# Mutating a minibinder against a Flavobacteriales lipoprotein

The target is a lipoprotein from Flavobacteriales.

Target sequence: MRKIVLLGSVLLSSLAFAQQKSPVVGGDKDVHGCRASAGYTYSQIKNDCVKVFAQKIKLKEVSSDKSSTSMTAVIFSKDMKRAEVFIPDQSAKSIILNREGKTKMWKSGSHIKESYVLIPYKKTGYQIKKDDVVIYQ

Starting binder sequence: MIKIKDLQRFGNIYVYKKDGKYFIVVKNPNKKIKFSVYDIKKDKIIKTSIDKGYDFKIKDGELEVPKALLQ

All structures and binding effects described here are computed predictions, not experimental measurements.

## Round 1: Y22->F and S36->W

The starting binder serves as the template, the best design so far. Its Y22 rests against target F53 and A54, while its S36 grazes target S37 and A38. Taken as a whole, the Y22->F, S36->W variant may well bind the target far less tightly than the template.

The variant has no reliable placement on the target and is dropped. Tryptophan may crowd the target helix, or the tyrosine hydroxyl may be missed; the pair cannot separate these effects.

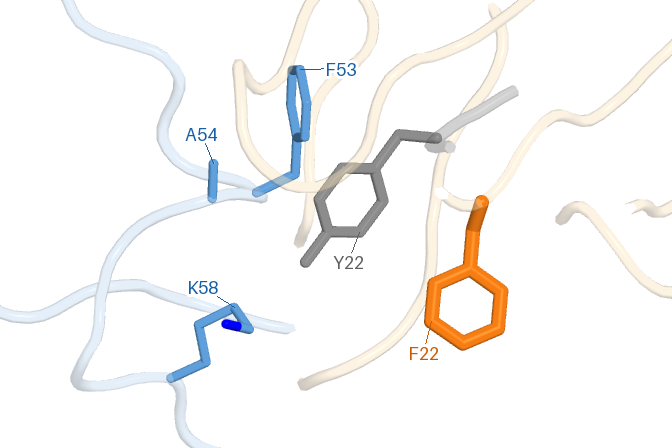
Y22->F laid onto the template's pose near target F53, A54 and K58, with the old side chain gray, the new one orange and target residues blue. Dashes in these pictures mark polar contacts in a single prediction; the text follows the consensus of the predictions, so the two can differ.

## Round 2: F10->E and I13->M

Binder F10 nestles among target V52, F53, K58, M71 and T72, and binder I13 lies against target G39. Basically, F10->E with I13->M pushes predicted binding sharply downward.

No trustworthy complex emerges, and the template stays. Burying a carboxylate in largely nonpolar surroundings is probably costly, though the methionine may contribute.

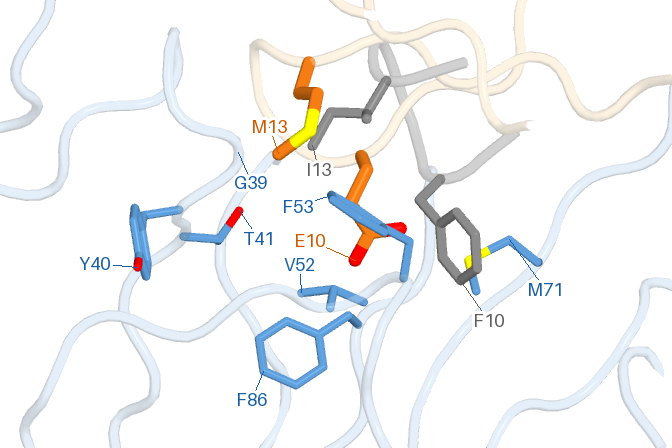
F10->E and I13->M with target G39, V52, F53 and M71.

## Round 3: Q8->F and V15->I

Binder Q8 touches target M71, and binder V15 touches target F53. The Q8->F, V15->I variant is set against the template, and its modelled binding is found to be inferior.

Both new residues keep those contacts, and F8 also reaches target T69. However, the binder shifts, and its Y22 loses target A54. The added bulk may unsettle the fit, and neither mutation is kept.

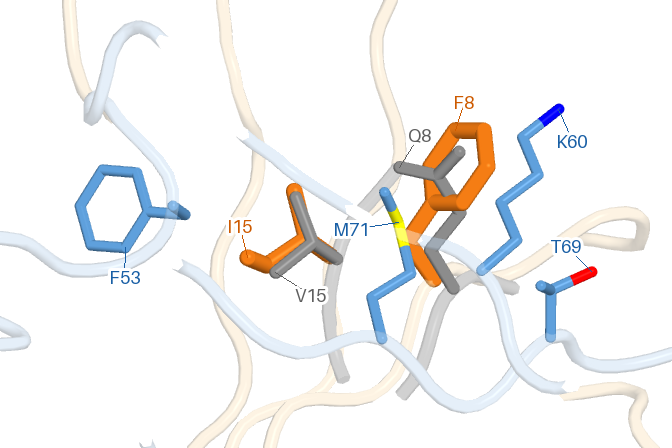
Q8->F and V15->I near target F53, T69 and M71, with the old binder laid onto the new pose.

## Round 4: L7->Y and V15->I

Binder L7, in a loop, makes a backbone-to-backbone hydrogen bond with target T69, while binder V15 leans on target F53. Here is the call for L7->Y with V15->I: predicted binding is about flat.

Y7 only brushes target T69, and I15 still meets target F53. Binder I24 gains target A38, but binder R9 loses its hydrogen bond to target S68 and binder Y22 loses target A54. The gains and losses may cancel, and the template stands.

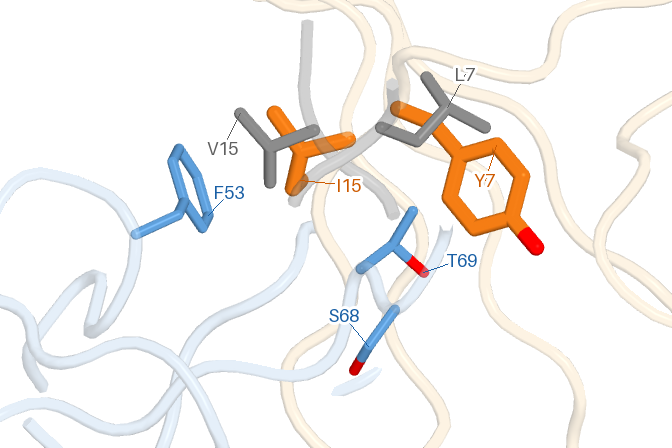
L7->Y and V15->I beside target F53, S68 and T69.

## Round 5: S36->F

Binder S36 lies on a strand, just within reach of target S37 and A38. Taken alone, the S36->F variant may well bind the target far less tightly than the template.

Its placement is uncertain, and it is discarded. Together with round 1, this suggests that a large ring is hard to accommodate so close to the target helix.

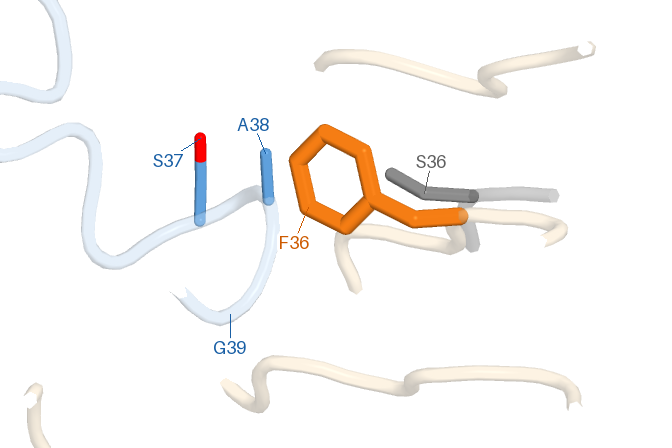
S36->F laid onto the template's pose beside target S37, A38 and G39.

## Round 6: F10->V and I13->R

Binder F10 occupies the patch around target V52, F53 and M71, and binder I13 covers target G39. Basically, F10->V with I13->R pushes computed binding steeply downward.

The new contacts cannot be assigned with confidence, and the template remains. Valine is nonpolar but probably too short to replace a ring, while arginine brings charge to a nonpolar contact. Either could be responsible.

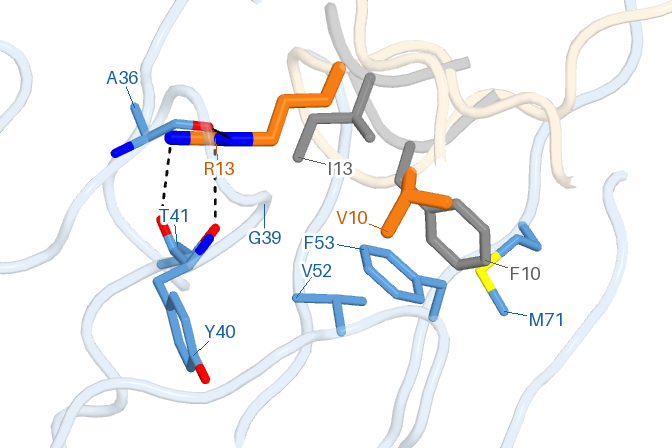
F10->V and I13->R among target G39, V52, F53 and M71.

## Round 7: D19->N

Binder D19 sits in a loop with no lasting contact to the target. The D19->N variant is set against the template, and its predicted binding is found to be practically indistinguishable.

N19 also stays clear of the target, which likely explains why removing the charge matters little. The template keeps D19.

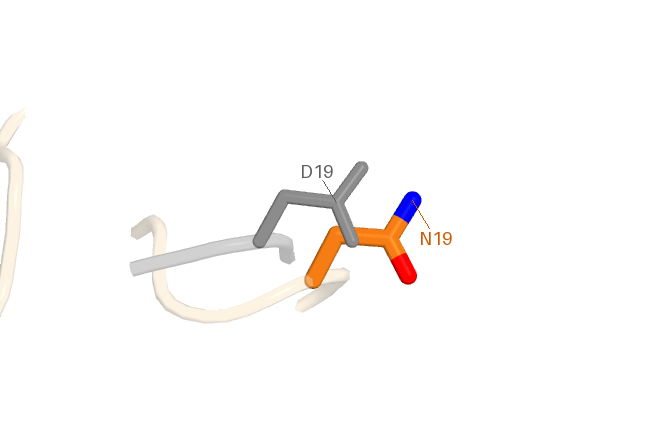
D19->N, with no target residue near enough to be drawn.

## Round 8: R9->Q and F10->Y

Binder R9 pairs its backbone with those of target T69 and M71. It also hydrogen-bonds to target S68, touches target S70 and lies near the similarly charged target K66. Binder F10 fills the adjacent nonpolar patch. Here is the call for R9->Q with F10->Y: expected binding is down.

The variant finds no dependable position and is set aside. Any relief of charge repulsion may be outweighed by losing arginine's contacts or by burying the tyrosine hydroxyl.

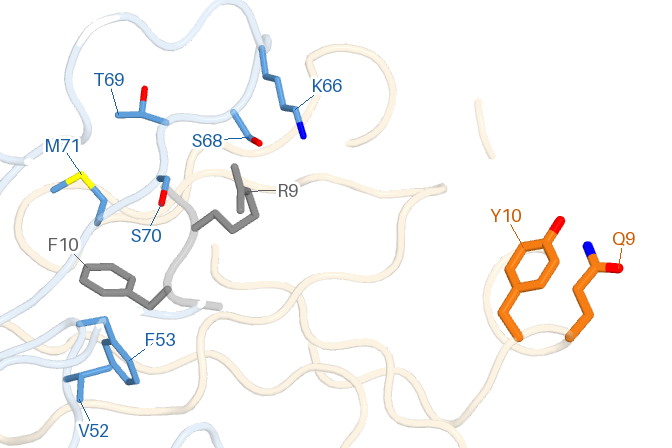
R9->Q and F10->Y laid onto the template's pose near target F53, K66, S68 and M71.

## Round 9: F10->P

Binder F10 reaches target V52, F53, K58, M71 and T72 from the strand that pairs with the target's backbone. Taken alone, the F10->P variant may well bind far less tightly than the template.

No convincing complex forms, so F10 stays. Proline removes the aromatic ring, lacks a backbone NH and fits poorly in strands, so it probably harms both packing and strand pairing.

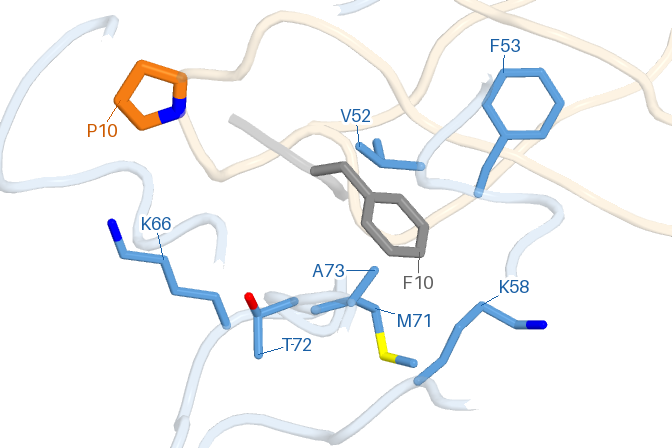
F10->P laid onto the template's pose among target V52, F53, K58, M71 and T72.

## Round 10: Q8->M and K34->S

Binder Q8 rests on target M71, and binder K34 on target S37. Basically, Q8->M with K34->S pushes predicted binding upward.

Both contacts persist, S34 adds a hydrogen bond to the backbone of target S37, and binder I45 gains target Y40. Methionine plausibly suits its nonpolar partner better than glutamine, and the short serine holds a hydroxyl near the target backbone, but their separate contributions are unknown. This variant becomes the template.

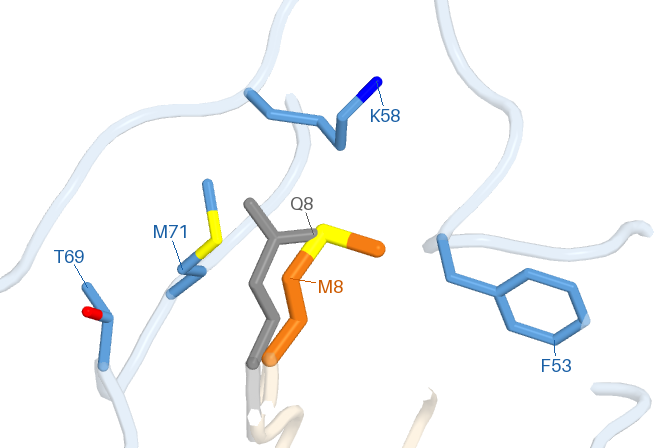
Q8->M with target F53, K58, T69 and M71.

## Round 11: L7->Y

In the new template, L7 touches target S68 and shares a backbone hydrogen bond with target T69. The L7->Y variant is set against the template, and its computed binding is found to be superior.

Y7 trades those contacts for packing against target T69. Binder M8 gains target K58, while binder R9 lets go of target S68 and S70. The same mutation brings no net gain alongside V15->I in round 4, so its benefit may depend on the surrounding residues, perhaps M8. Y7 enters the template.

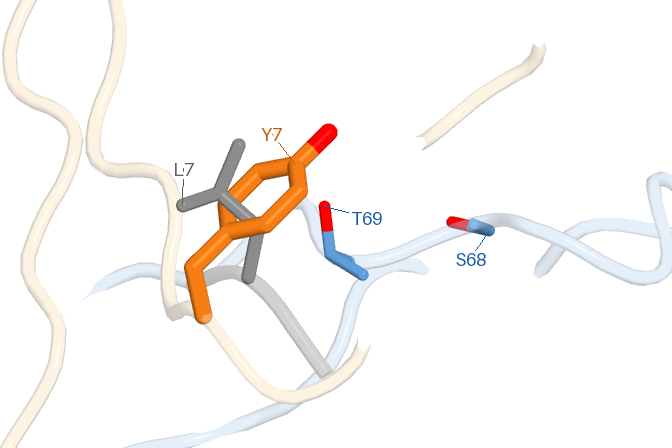
L7->Y next to target S68 and T69.

## Round 12: Y7->I and S36->F

Binder Y7 lies against target T69, and binder S36 now against target A38. Here is the call for Y7->I with S36->F: modelled binding is down.

I7 touches target S68 and restores the backbone bond to target T69, and binder R9 recovers its earlier contacts. F36 finds room against target S37 and A38, but binder M8, F10 and V26 lose target K58, T72 and S37, respectively. The ring may fit only at its neighbours' expense, although losing Y7 could also count. The template is unchanged.

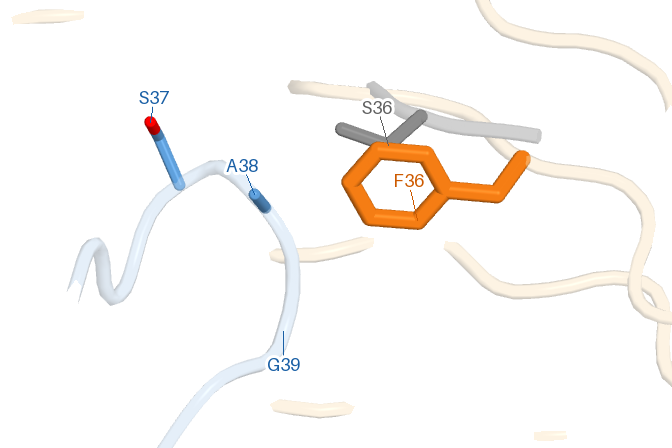
S36->F facing target S37, A38 and G39.

## Round 13: I13->N

Binder I13 spans target G39 and F53 in this template. Taken alone, the I13->N variant may well bind the target less tightly than the template.

N13 merely skims target A36, G39 and F53. Binder Y38 and I45 gain contacts, but binder M8 and N28 lose some, and binder S34 loses its hydrogen bond to target S37. A polar amide probably covers this surface less well than a branched hydrocarbon. I13 is retained.

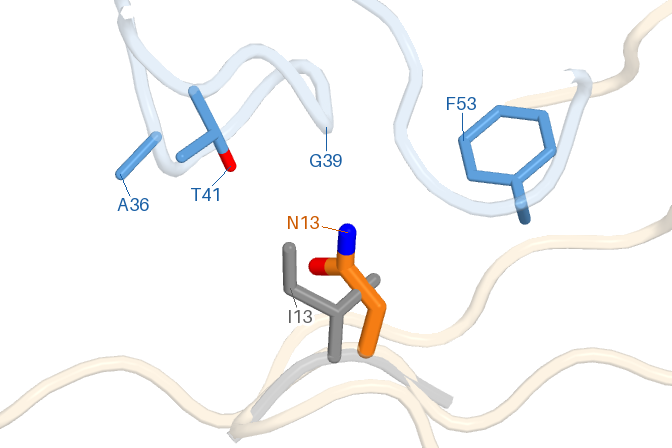
I13->N near target A36, G39, T41 and F53.

## Round 14: Y7->L and V15->R

Binder Y7 contacts target T69, and binder V15 sits against target F53. Basically, Y7->L with V15->R pushes expected binding downward.

L7 regains the backbone bond to target T69. R15 touches target F53 and hydrogen-bonds to its backbone, but brings positive charge close to target K58. Binder M8 and F10 lose target K58 and T72, respectively. Repulsion is a plausible cause, yet undoing round 11 could itself explain the decline. Neither mutation is adopted.

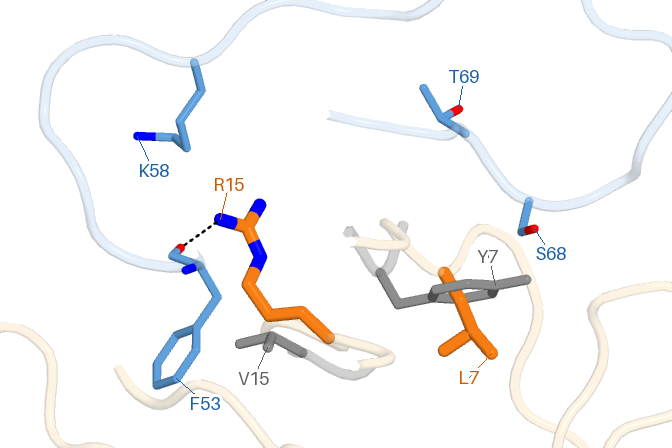
V15->R and Y7->L with target F53, K58, S68 and T69.

## Round 15: F10->L and V26->R

Binder F10 holds the patch around target F53 and M71, while binder V26 meets target S37. The F10->L, V26->R variant is set against the template, and its predicted binding is found to be greatly inferior.

No credible bound arrangement appears, and the template stays. Leucine may be a poor substitute for a flat ring, or arginine may crowd the target helix.

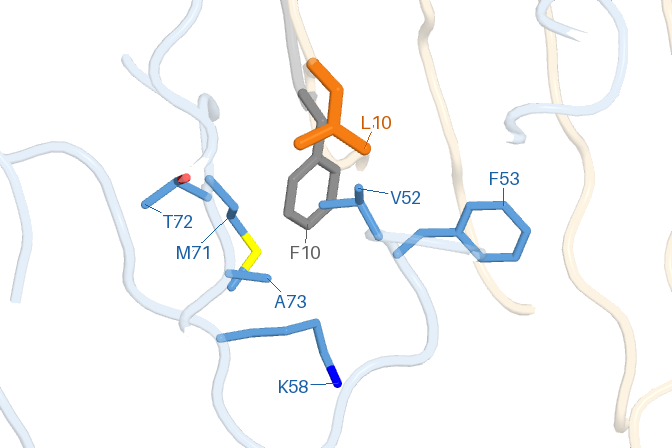
F10->L among target V52, F53, K58, M71 and T72.

## Round 16: Y7->L and V25->F

Binder Y7 leans on target T69, whereas binder V25, on a strand, has no persistent target contact. Here is the call for Y7->L with V25->F: predicted binding is up.

L7 restores the backbone bond to target T69, and F25 remains off the interface. The binder shifts: its R9 regains target S68 and S70 and its Y38 gains target F53, while its M8, I13 and N28 lose target K58, F53 and S37, respectively.

This variant differs from the round 10 design only by V25->F, which points to that mutation as the source of the gain. Direct contacts do not explain it; F25 may alter the binder's own packing. Both mutations pass into the template.

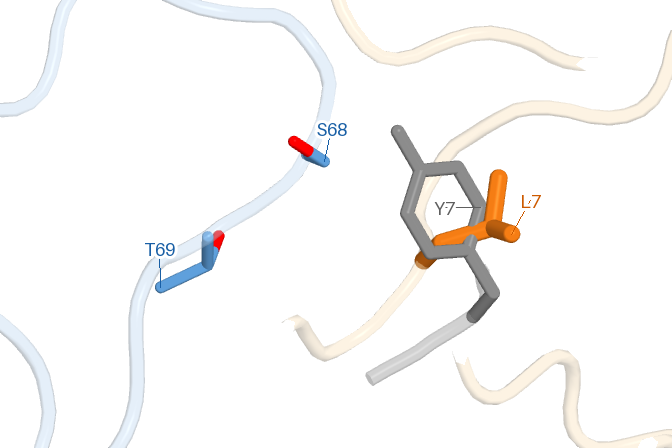
Y7->L beside target S68 and T69.

## Round 17: Y38->R

Binder Y38 now lies across target K51, F53 and A54. Taken alone, the Y38->R variant may well bind the target much less tightly than the template.

It cannot be placed reliably and is dropped. The likely reasons are lost aromatic packing and a new positive charge beside target K51.

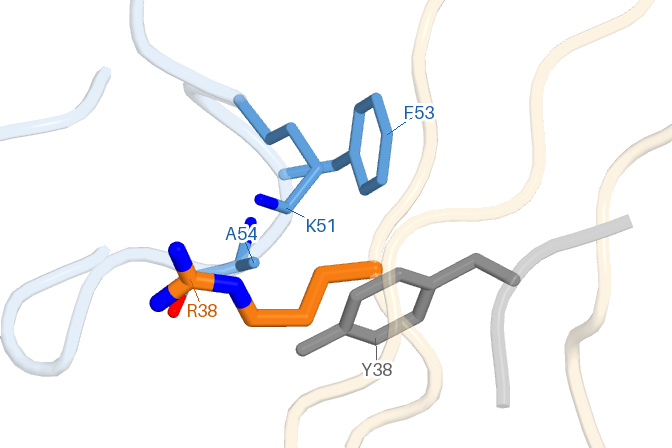
Y38->R laid onto the template's pose near target K51, F53 and A54.

## Round 18: I13->L and Y14->F

Binder I13 covers target G39, and binder Y14 makes glancing contact with target S68. Basically, I13->L with Y14->F pushes modelled binding sharply downward.

L13 meets target F53 instead of G39, and F14 makes no stable target contact. Binder R9 loses its hydrogen bond to target S68, and binder Y38 and I45 lose target A54 and K51, respectively. Altered branching or the missing hydroxyl may loosen the wider interface, conservative as both mutations look. Neither is kept.

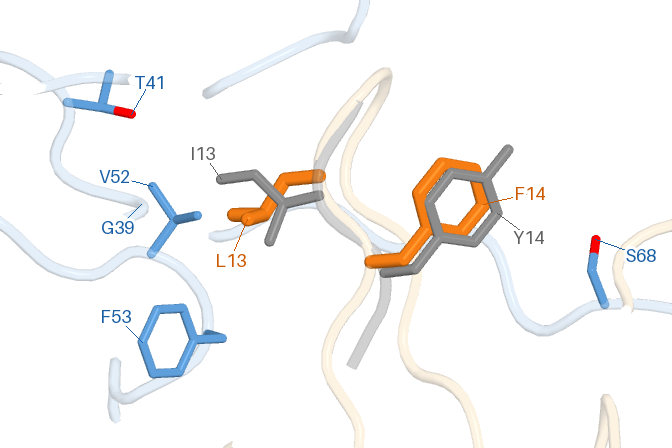
I13->L and Y14->F with target G39, F53 and S68.

## What the target wants from a binder

The best design comes from round 16. It carries Q8->M, V25->F and K34->S, has a confidently modelled interface, and is predicted to bind far better than the starting binder.

Final binder sequence: MIKIKDLMRFGNIYVYKKDGKYFIFVKNPNKKISFSVYDIKKDKIIKTSIDKGYDFKIKDGELEVPKALLQ

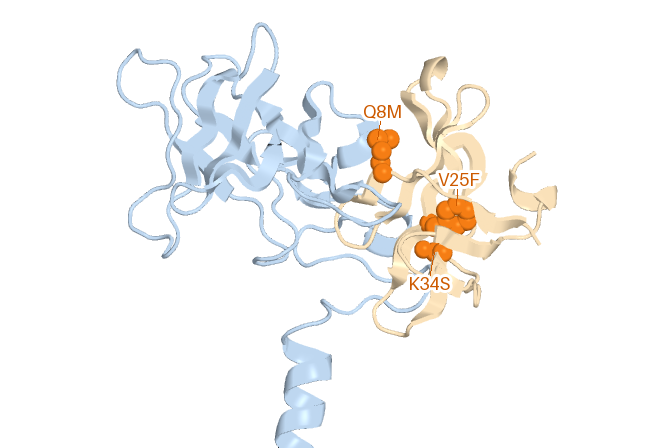
The final complex, with the target pale blue, the binder pale orange and side chains that differ from the start as orange spheres.

The predictions favor a binder strand that pairs through R9 with the backbone of target T69 and M71, and that sets phenylalanine 10 into the patch around target V52, F53 and M71. They favor nonpolar or aromatic side chains around target F53, supplied by binder V15, Y22, I24 and Y38, with isoleucine 13 over target G39. Beside target S37 and A38, small residues fare best at binder position 36. Serine at binder position 34 and methionine at 8 are favored as a pair, as is phenylalanine at 25, away from the interface. Binder position 7 accepts leucine or tyrosine, depending on context.

The predictions disfavor large rings at binder position 36, a polar amide at 13, and positive charge at 38 near target K51, and possibly at 15 near target K58. Every tested replacement of binder F10 or I13 accompanies weaker predicted binding, so although most come paired with another mutation, both residues are best preserved.